# Nanobody designs against a YCII-related domain

The target was a YCII-related domain-containing protein from Harpellales.

Target sequence: MGEKTKKMFIAFIRDYTDSECLSRRMASLKPHLADVKKLMKSKVFHSGSVMLNDEGKLCGSIIYLNADSEQEVREIIEKDMFYKNNVWDKDSIIIQKVAIPRL

Starting nanobody, numbered sequentially along the chain: QVQLVESGGGLVQAGGSLRLSCTASGRISGIYAIAWFRQAPGKEREFLATVLWKSGSAYYMDSVKGRFTISRDKGKNTVYLQMDSLKPEDTAVYYCTALDLSPYLTLYWGQGTQVTVSS

The predicted pose of the binder on its target:
Amino acid sequence: MGEKTKKMFIAFIRDYTDSECLSRRMASLKPHLADVKKLMKSKVFHSGSVMLNDEGKLCGSIIYLNADSEQEVREIIEKDMFYKNNVWDKDSIIIQKVAIPRL
Amino acid sequence: QVQLVESGGGLVQAGGSLRLSCTASGRISGIYAIAWFRQAPGKEREFLATVLWKSGSAYYMDSVKGRFTISRDKGKNTVYLQMDSLKPEDTAVYYCTALDLSPYLTLYWGQGTQVTVSS
Repeated sequence: MGEKTKKMFIAFIRDYTDSECLSRRMASLKPHLADVKKLMKSKVFHSGSVMLNDEGKLCGSIIYLNADSEQEVREIIEKDMFYKNNVWDKDSIIIQKVAIPRL
Repeated sequence: QVQLVESGGGLVQAGGSLRLSCTASGRISGIYAIAWFRQAPGKEREFLATVLWKSGSAYYMDSVKGRFTISRDKGKNTVYLQMDSLKPEDTAVYYCTALDLSPYLTLYWGQGTQVTVSS
């Protein structure tokens, strides 16, 4: 029962900061959202947000994933079109196992 | 909710120009960016250009840089795509899209406008 229960992870990912990143993000958006929909159906994708900086501009992603390990989470991220098309800064990825408090 | 209406499509000869318009209405205060995509027969929709609503900063795919210009007129809630030096391969349905971030990320799509470039 406990060993087969999926764990929860947060992935905190910044976008690259070059002037062309928004173009890459817009070009990759449809396949990225299609990938997220598949992960929602398989219950791997729990929830997510886009990050905004102080100017209100897109600067990254925060996603919560149900997975068995940090390695599985990294593999999911690396398959995403935002990773493949250099929207997500590959050196910025932080993955942390989490538990959400019930209040 | 945001509604988008494209106009300005039509038939044009190669080397010619067209200007597309996309007029936004409804709850437009949350619009982050308006973009143009196109879809040629048998192909996926492809991103062309986007303009940030507040600043007017424009971003382009390499395939259209130098030929297409995106701009916005906040007073008319309208975004334009000026297309110059048109080629037969530019034949497609052109869609405008609004990206809203207030606070939910939402994409709104127009109905599309046909552009046909004859040789």

All structures and binding effects here were predicted by computer, and none was measured.

## CDR2 and CDR3 contacts

The starting nanobody was the first incumbent, the design to beat. Design 1 swapped its Leu52 to Ile, Leu99 to Phe and Leu107 to Ser. These leucines had, respectively, touched target Leu22, grazed target Met26 and Leu58, and touched target Leu29. The predicted binding outcome against the incumbent was a loss. Phe99 reached target Met26 and Leu29, but Ile52 loosened, Ser107 lost contact and binder Leu101 left target Leu58, probably a poor hydrophobic trade.

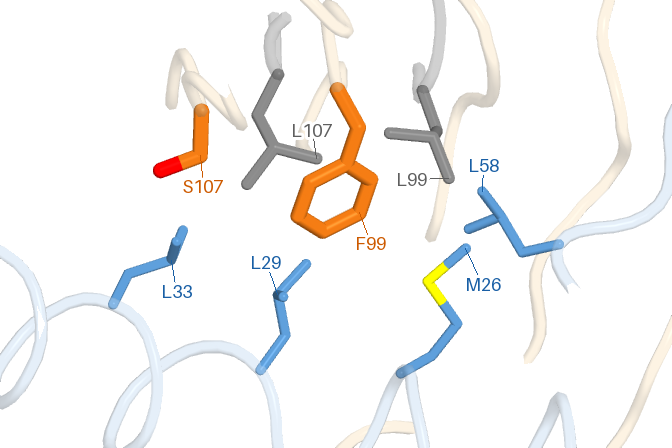
Leu99 to Phe and Leu107 to Ser near target Met26, Leu29, Leu33 and Leu58, with old side chains gray, new ones orange and target residues blue. Only one of the repeated predictions is pictured each time, with dashes for its possible hydrogen bonds; the text goes by what most predictions agree on, which may be fewer bonds.

Design 2 swapped Ile28 to Thr, Leu101 to Pro and Ser102 to Ala. Only Leu101 had held a contact, with target Leu58. I'd call it neutral for predicted binding. Pro101 moved to target Val50, while binder Tyr104 and Leu105 picked up target His32 and Phe82, perhaps compensating.

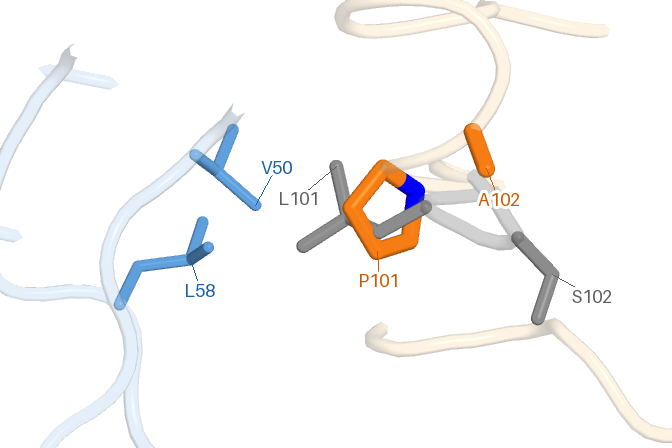
Leu101 to Pro and Ser102 to Ala near target Val50 and Leu58, with the old binder overlaid on the new pose.

Design 3 swapped Tyr59, on target Leu22, to Phe, and Leu107, on target Leu29, to Asp. Afterward, predicted affinity was about the same. Phe59 kept target Leu22 and added Lys57, while Asp107 only brushed target Leu33. Neither the tyrosine hydroxyl nor Leu107 appeared essential.

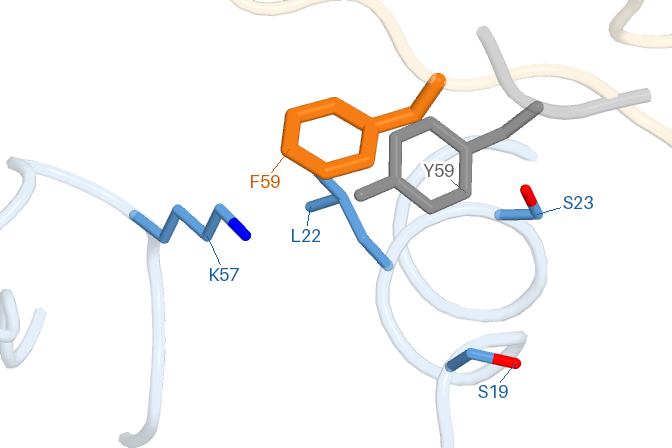
Tyr59 to Phe near target Ser19, Leu22, Ser23 and Lys57.

Design 4 swapped Leu52 and Tyr59, both on target Leu22, to Phe, and Leu101, on target Leu58, to Tyr. The computed binding outcome was a large loss. No reliable pose emerged. Since Phe59 had been tolerated, I suspected the added bulk at 52 or 101.

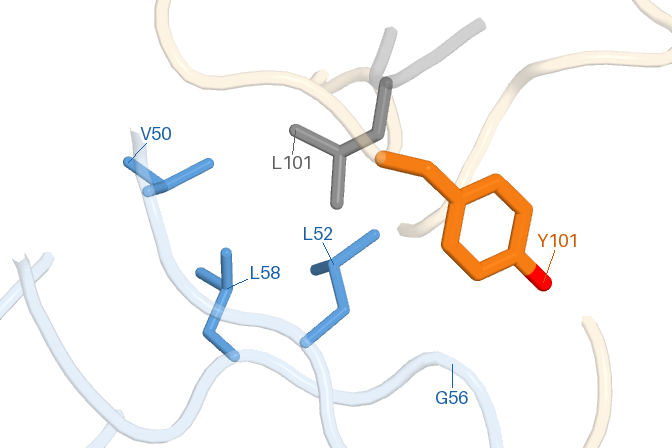
Leu101 to Tyr, overlaid on the earlier pose near target Val50, Leu52, Gly56 and Leu58.

Design 5 swapped Leu101 to Lys, Leu105 to Gln and Leu107 to Asn. These CDR3 leucines had covered target Leu58, Val50 and Leu29, respectively. I'd call it a heavy loser for predicted binding. The binder could not be placed with confidence, plausibly because polar groups now faced an oily surface.

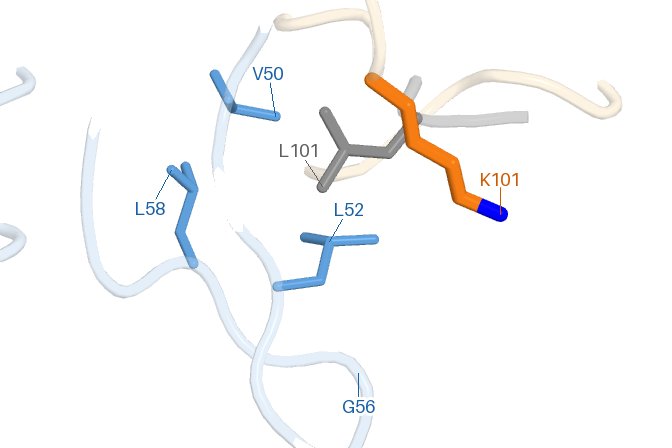
Leu101 to Lys near target Val50, Leu52, Gly56 and Leu58.

Design 6 swapped Leu52 to Phe, Leu101 to Pro and Leu107 to Ser, at positions touching target Leu22, Leu58 and Leu29, respectively. Modelled affinity came out far lower, with no trustworthy pose. Pro101 had been tolerated before, so Phe52 or the combination may have been responsible.

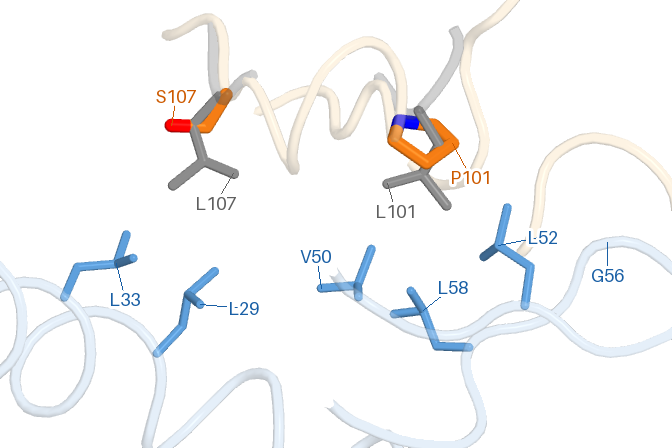
Leu101 to Pro and Leu107 to Ser, overlaid on the earlier pose near target Leu29, Leu33, Val50 and Leu58.

Design 7 swapped Ile28 to Thr, Leu101 to Pro and Thr106 to Ile. Only Leu101 had touched the target, at Leu58. The predicted binding outcome was a large loss. Pro101 merely grazed target Val50 and Leu58, and binder Leu105 left Val50. The contrast with design 2 implicated Ile106 or the absence of Ala102. Neither position made contact, suggesting an effect on loop shape.

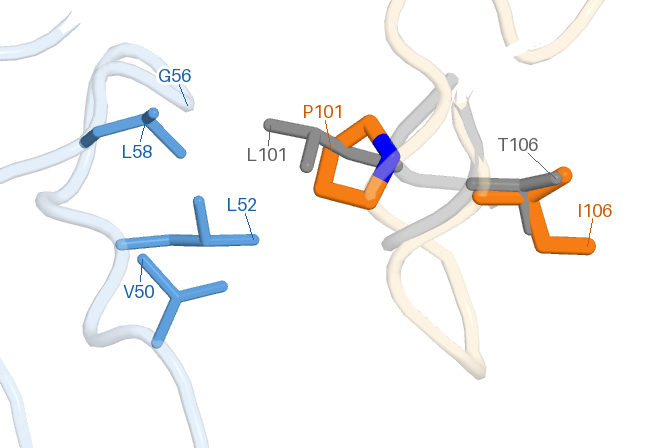
Leu101 to Pro and Thr106 to Ile near target Val50, Leu52, Gly56 and Leu58.

## Around binder Tyr59 and Tyr32

Design 8 swapped Tyr59 to His, Leu105 to Asp and Leu107 to Lys. The originals had rested on target Leu22, Val50 and Leu29, respectively. I'd call it a loser for predicted binding. His59 kept its partner, but Asp105 lost contact and Lys107 only skimmed target Leu29 and Leu33. Charges probably suited these hydrophobic patches poorly, though Asp107 had been tolerated.

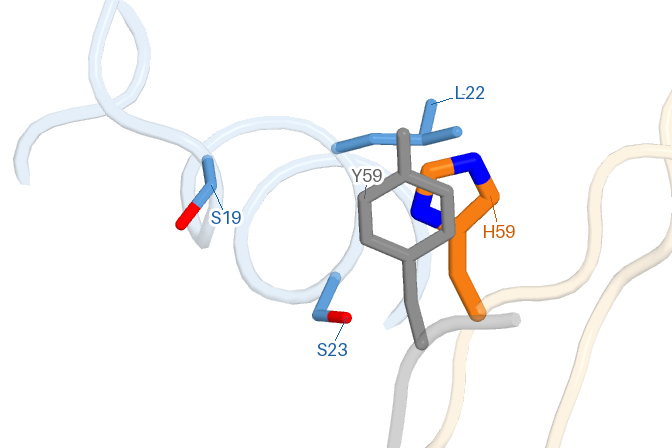
Tyr59 to His near target Ser19, Leu22 and Ser23.

Design 9 swapped Tyr32 to Val, Leu52 to Tyr and Leu107 to Val. In CDR1, Tyr32 had lain against target Lys57 and Leu58, hydrogen-bonding to the latter's backbone; the leucines had touched target Leu22 and Leu29. Expected affinity was lower afterward. Tyr52 moved to target Lys57 and Val107 kept Leu29, but Val32 seemed too short to pack well and lacked a hydroxyl. Binder Lys65 also lost its salt bridge to target Glu20.

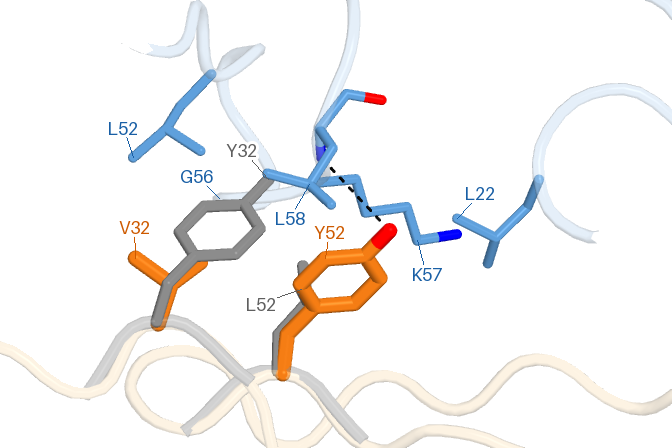
Tyr32 to Val and Leu52 to Tyr near target Leu22, Lys57 and Leu58, with the old binder overlaid on the new pose.

Design 10 swapped Tyr32, on target Lys57 and Leu58, to Glu, and Tyr59, on target Leu22, to Asn. The computed binding outcome was a large loss. No credible pose remained, perhaps because neither polar replacement could cover a leucine as a ring had.

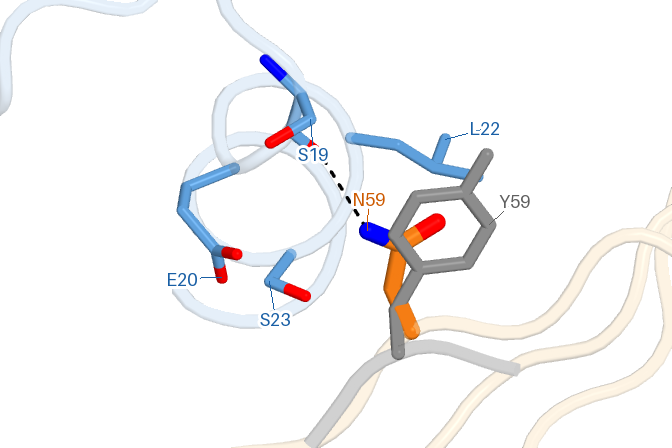
Tyr59 to Asn near target Ser19, Glu20, Leu22 and Ser23.

## Along the CDR3 loop

Design 11 swapped Lys54 to Ser, Leu99 to Phe and Tyr104 to Leu. Only Leu99 had reached the target, lightly, at Met26 and Leu58. I'd call it a loser for predicted binding. As in design 1, Phe99 met target Met26 and Leu29 while binder Leu101 left target Leu58, hinting that the ring displaced the loop.

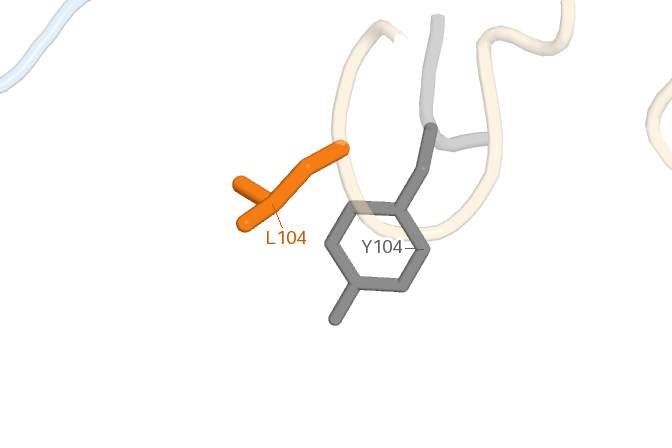
Tyr104 to Leu, with no target residue near enough to draw.

Design 12 swapped Ser102 to Gly, Pro103 to Asp and Thr106 to Arg, none previously in steady contact. Predicted affinity was higher afterward, and this became the incumbent. The new residues made no steady contact either, but binder Leu105 shifted from target Val50 to Met40, and Tyr104 now lay on target Leu29, Leu33 and Val50. Adding glycine and removing proline may have let the loop settle differently.

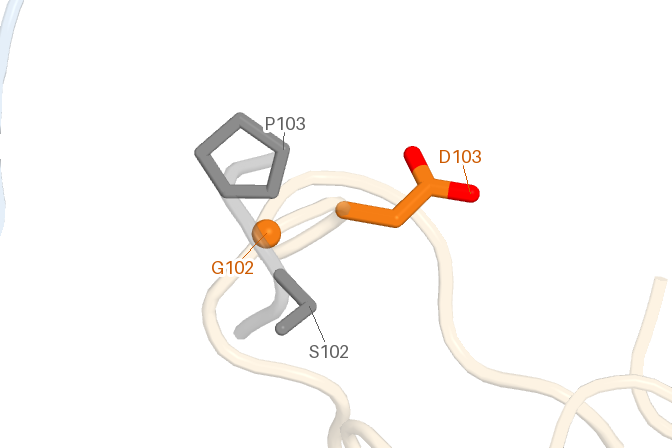
Ser102 to Gly and Pro103 to Asp, with the old binder overlaid on the new pose and no target residue near enough to draw.

Design 13 swapped Tyr59 to Leu, Leu99 to Pro and Tyr104 to Phe. Tyr59 had touched target Leu22, Leu99 target Leu29, and Tyr104 target Leu29, Leu33 and Val50. The modelled binding outcome was a large loss. Without a dependable pose, there were no contacts to show which swap mattered.

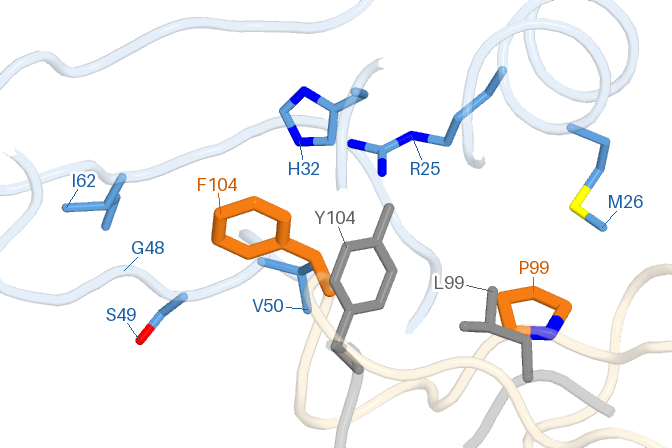
Leu99 to Pro and Tyr104 to Phe near target Arg25, Met26, His32 and Val50.

## CDR1, CDR3 and the edge of CDR2

Design 14 swapped Tyr32, on target Lys57 and Leu58, to Asn, and Tyr59, on target Leu22, to Arg. I'd call it a heavy loser for predicted binding. The pose shifted, with Asn32 and Arg59 hydrogen-bonding to the target backbone at Gly56 and Ser19, respectively. Those bonds apparently could not replace the aromatic packing.

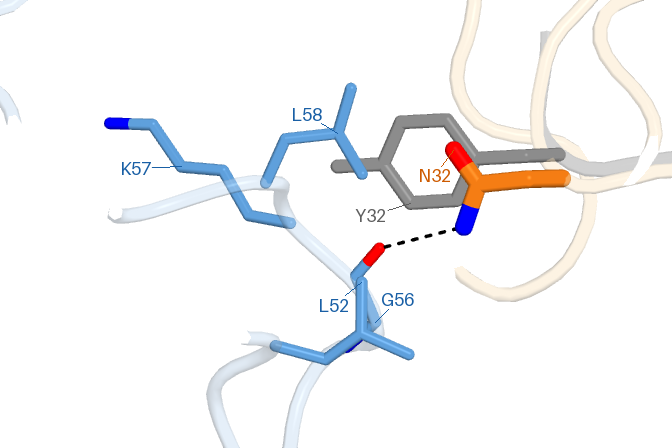
Tyr32 to Asn near target Leu52, Gly56, Lys57 and Leu58.

Design 15 swapped Ala33, which had no steady contact, to Val, and Leu105, on target Met40, to Met. Computed affinity rose, making this the incumbent. Val33 reached target Met26, and Met105 lay along target Leu33, Val36 and Lys37. A little more hydrophobic reach probably helped, though neither swap was tested alone.

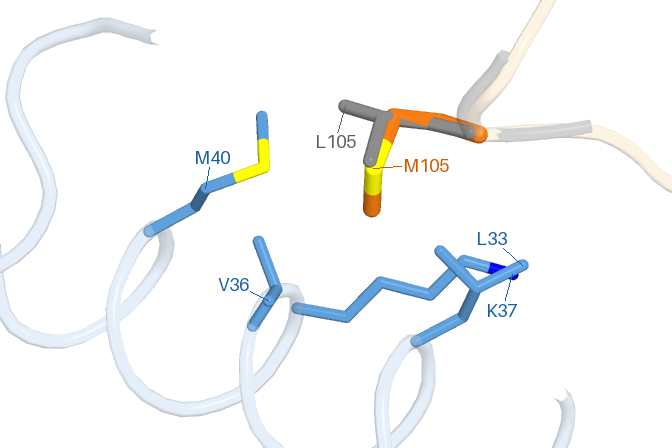
Leu105 to Met near target Leu33, Val36, Lys37 and Met40.

Design 16 swapped Val33, on target Met26, and Met105, on target Leu33, Val36 and Lys37, both to Tyr. The predicted binding outcome was a large loss. Both rings found partners, adding target Leu58 and Phe45, respectively, but binder Tyr32, Thr50 and Leu101 lost packing. The bulk may have pushed neighbors away.

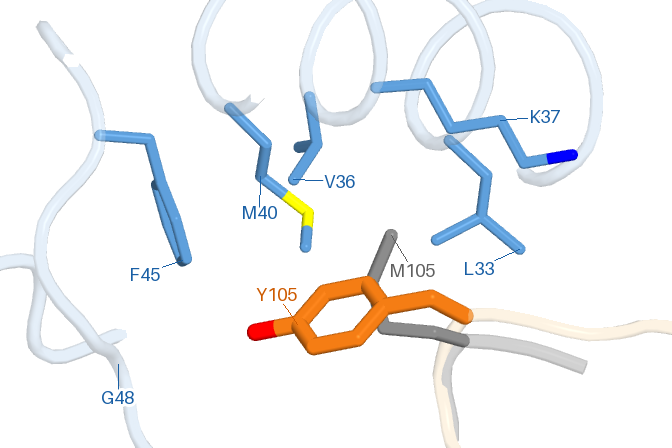
Met105 to Tyr near target Leu33, Val36, Lys37, Met40 and Phe45.

Design 17 swapped Tyr59 to Arg, Leu99 to Phe and Leu101 to Ile. The originals had touched target Leu22, Leu29, and both Leu52 and Leu58, respectively. I'd call it a loser for predicted binding. Phe99 kept target Leu29 and Ile101 kept Leu58, but Arg59 again traded target Leu22 for Ser19's backbone. That trade and the broken salt bridge to target Glu20 were plausible costs.

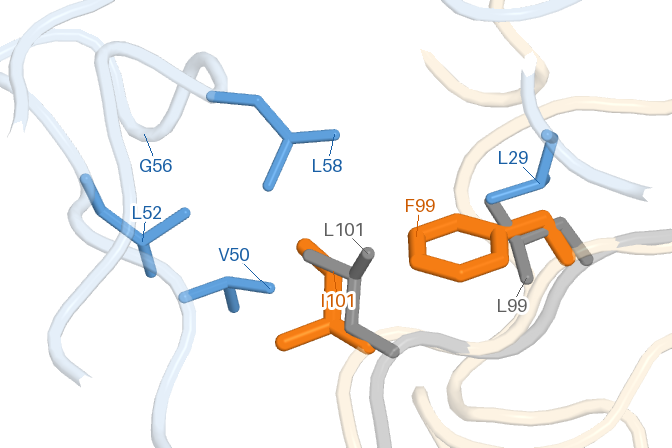
Leu99 to Phe and Leu101 to Ile near target Leu29, Val50, Leu52 and Leu58.

Design 18 swapped Ile28 to Leu, Leu99 to Pro and Leu101 to Val. Ile28 had no steady partner; Leu99 had touched target Leu29, and Leu101 target Leu52 and Leu58. Predicted affinity was higher afterward, and this became the incumbent. Leu28 stayed clear, Pro99 met target Met26 and Leu29, and Val101 moved to target Val50. Binder Tyr32 gave up its backbone bond and shifted to target Leu52 and Gly56, leaving Leu58 to binder Val33. Compact residues may have nested better, although Pro99 had also appeared in design 13, so context evidently mattered.

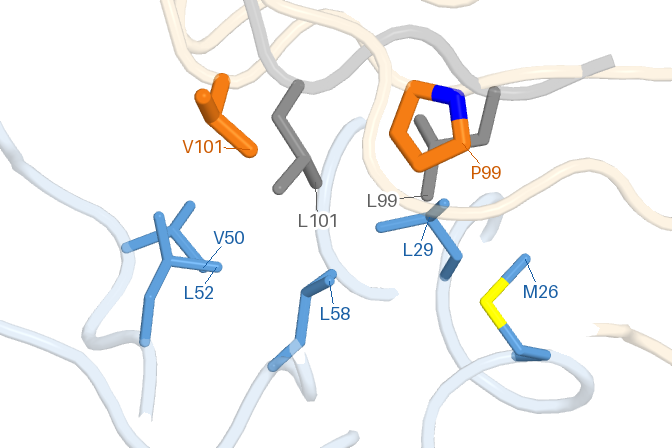
Leu99 to Pro and Leu101 to Val near target Met26, Leu29, Val50, Leu52 and Leu58.

## The whole interface

The best was design 18, which also carried the swaps from designs 12 and 15. Its interface was confidently modelled, and its predicted binding was far better than the start's.

Final sequence: QVQLVESGGGLVQAGGSLRLSCTASGRLSGIYVIAWFRQAPGKEREFLATVLWKSGSAYYMDSVKGRFTISRDKGKNTVYLQMDSLKPEDTAVYYCTAPDVGDYMRLYWGQGTQVTVSS

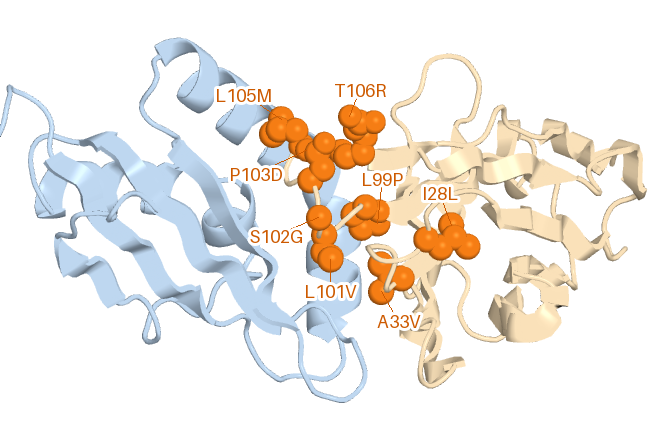
The final complex, target pale blue and binder pale orange, with side chains that differ from the start as orange spheres.

The predictions favored hydrophobic cover along the target's helical face. Binder Phe47, Thr50 and an aromatic at 59 covered the region of target Leu22 and Met26, with compact Val33 and Pro99 also on Met26. Flexible Met105 spanned target Leu33 to Met40, while Tyr104 packed beside it and hydrogen-bonded to target His32. Val101 covered target Val50, and Tyr32 sat against target Leu52.

Polar partners suited the edges: binder Lys65 paired with target Glu20, despite the like charge of nearby binder Asp62, and binder Ser55 and Ser57 hydrogen-bonded to target Glu55. CDR3's Gly102, Asp103 and Arg106 were favored as a set, without direct contact.

With the caveat that swaps always came in groups, the predictions argued against losing the rings at binder 32 and 59, adding rings at 33, 52, 99, 101 or 105, and placing polar side chains at 101 or 105.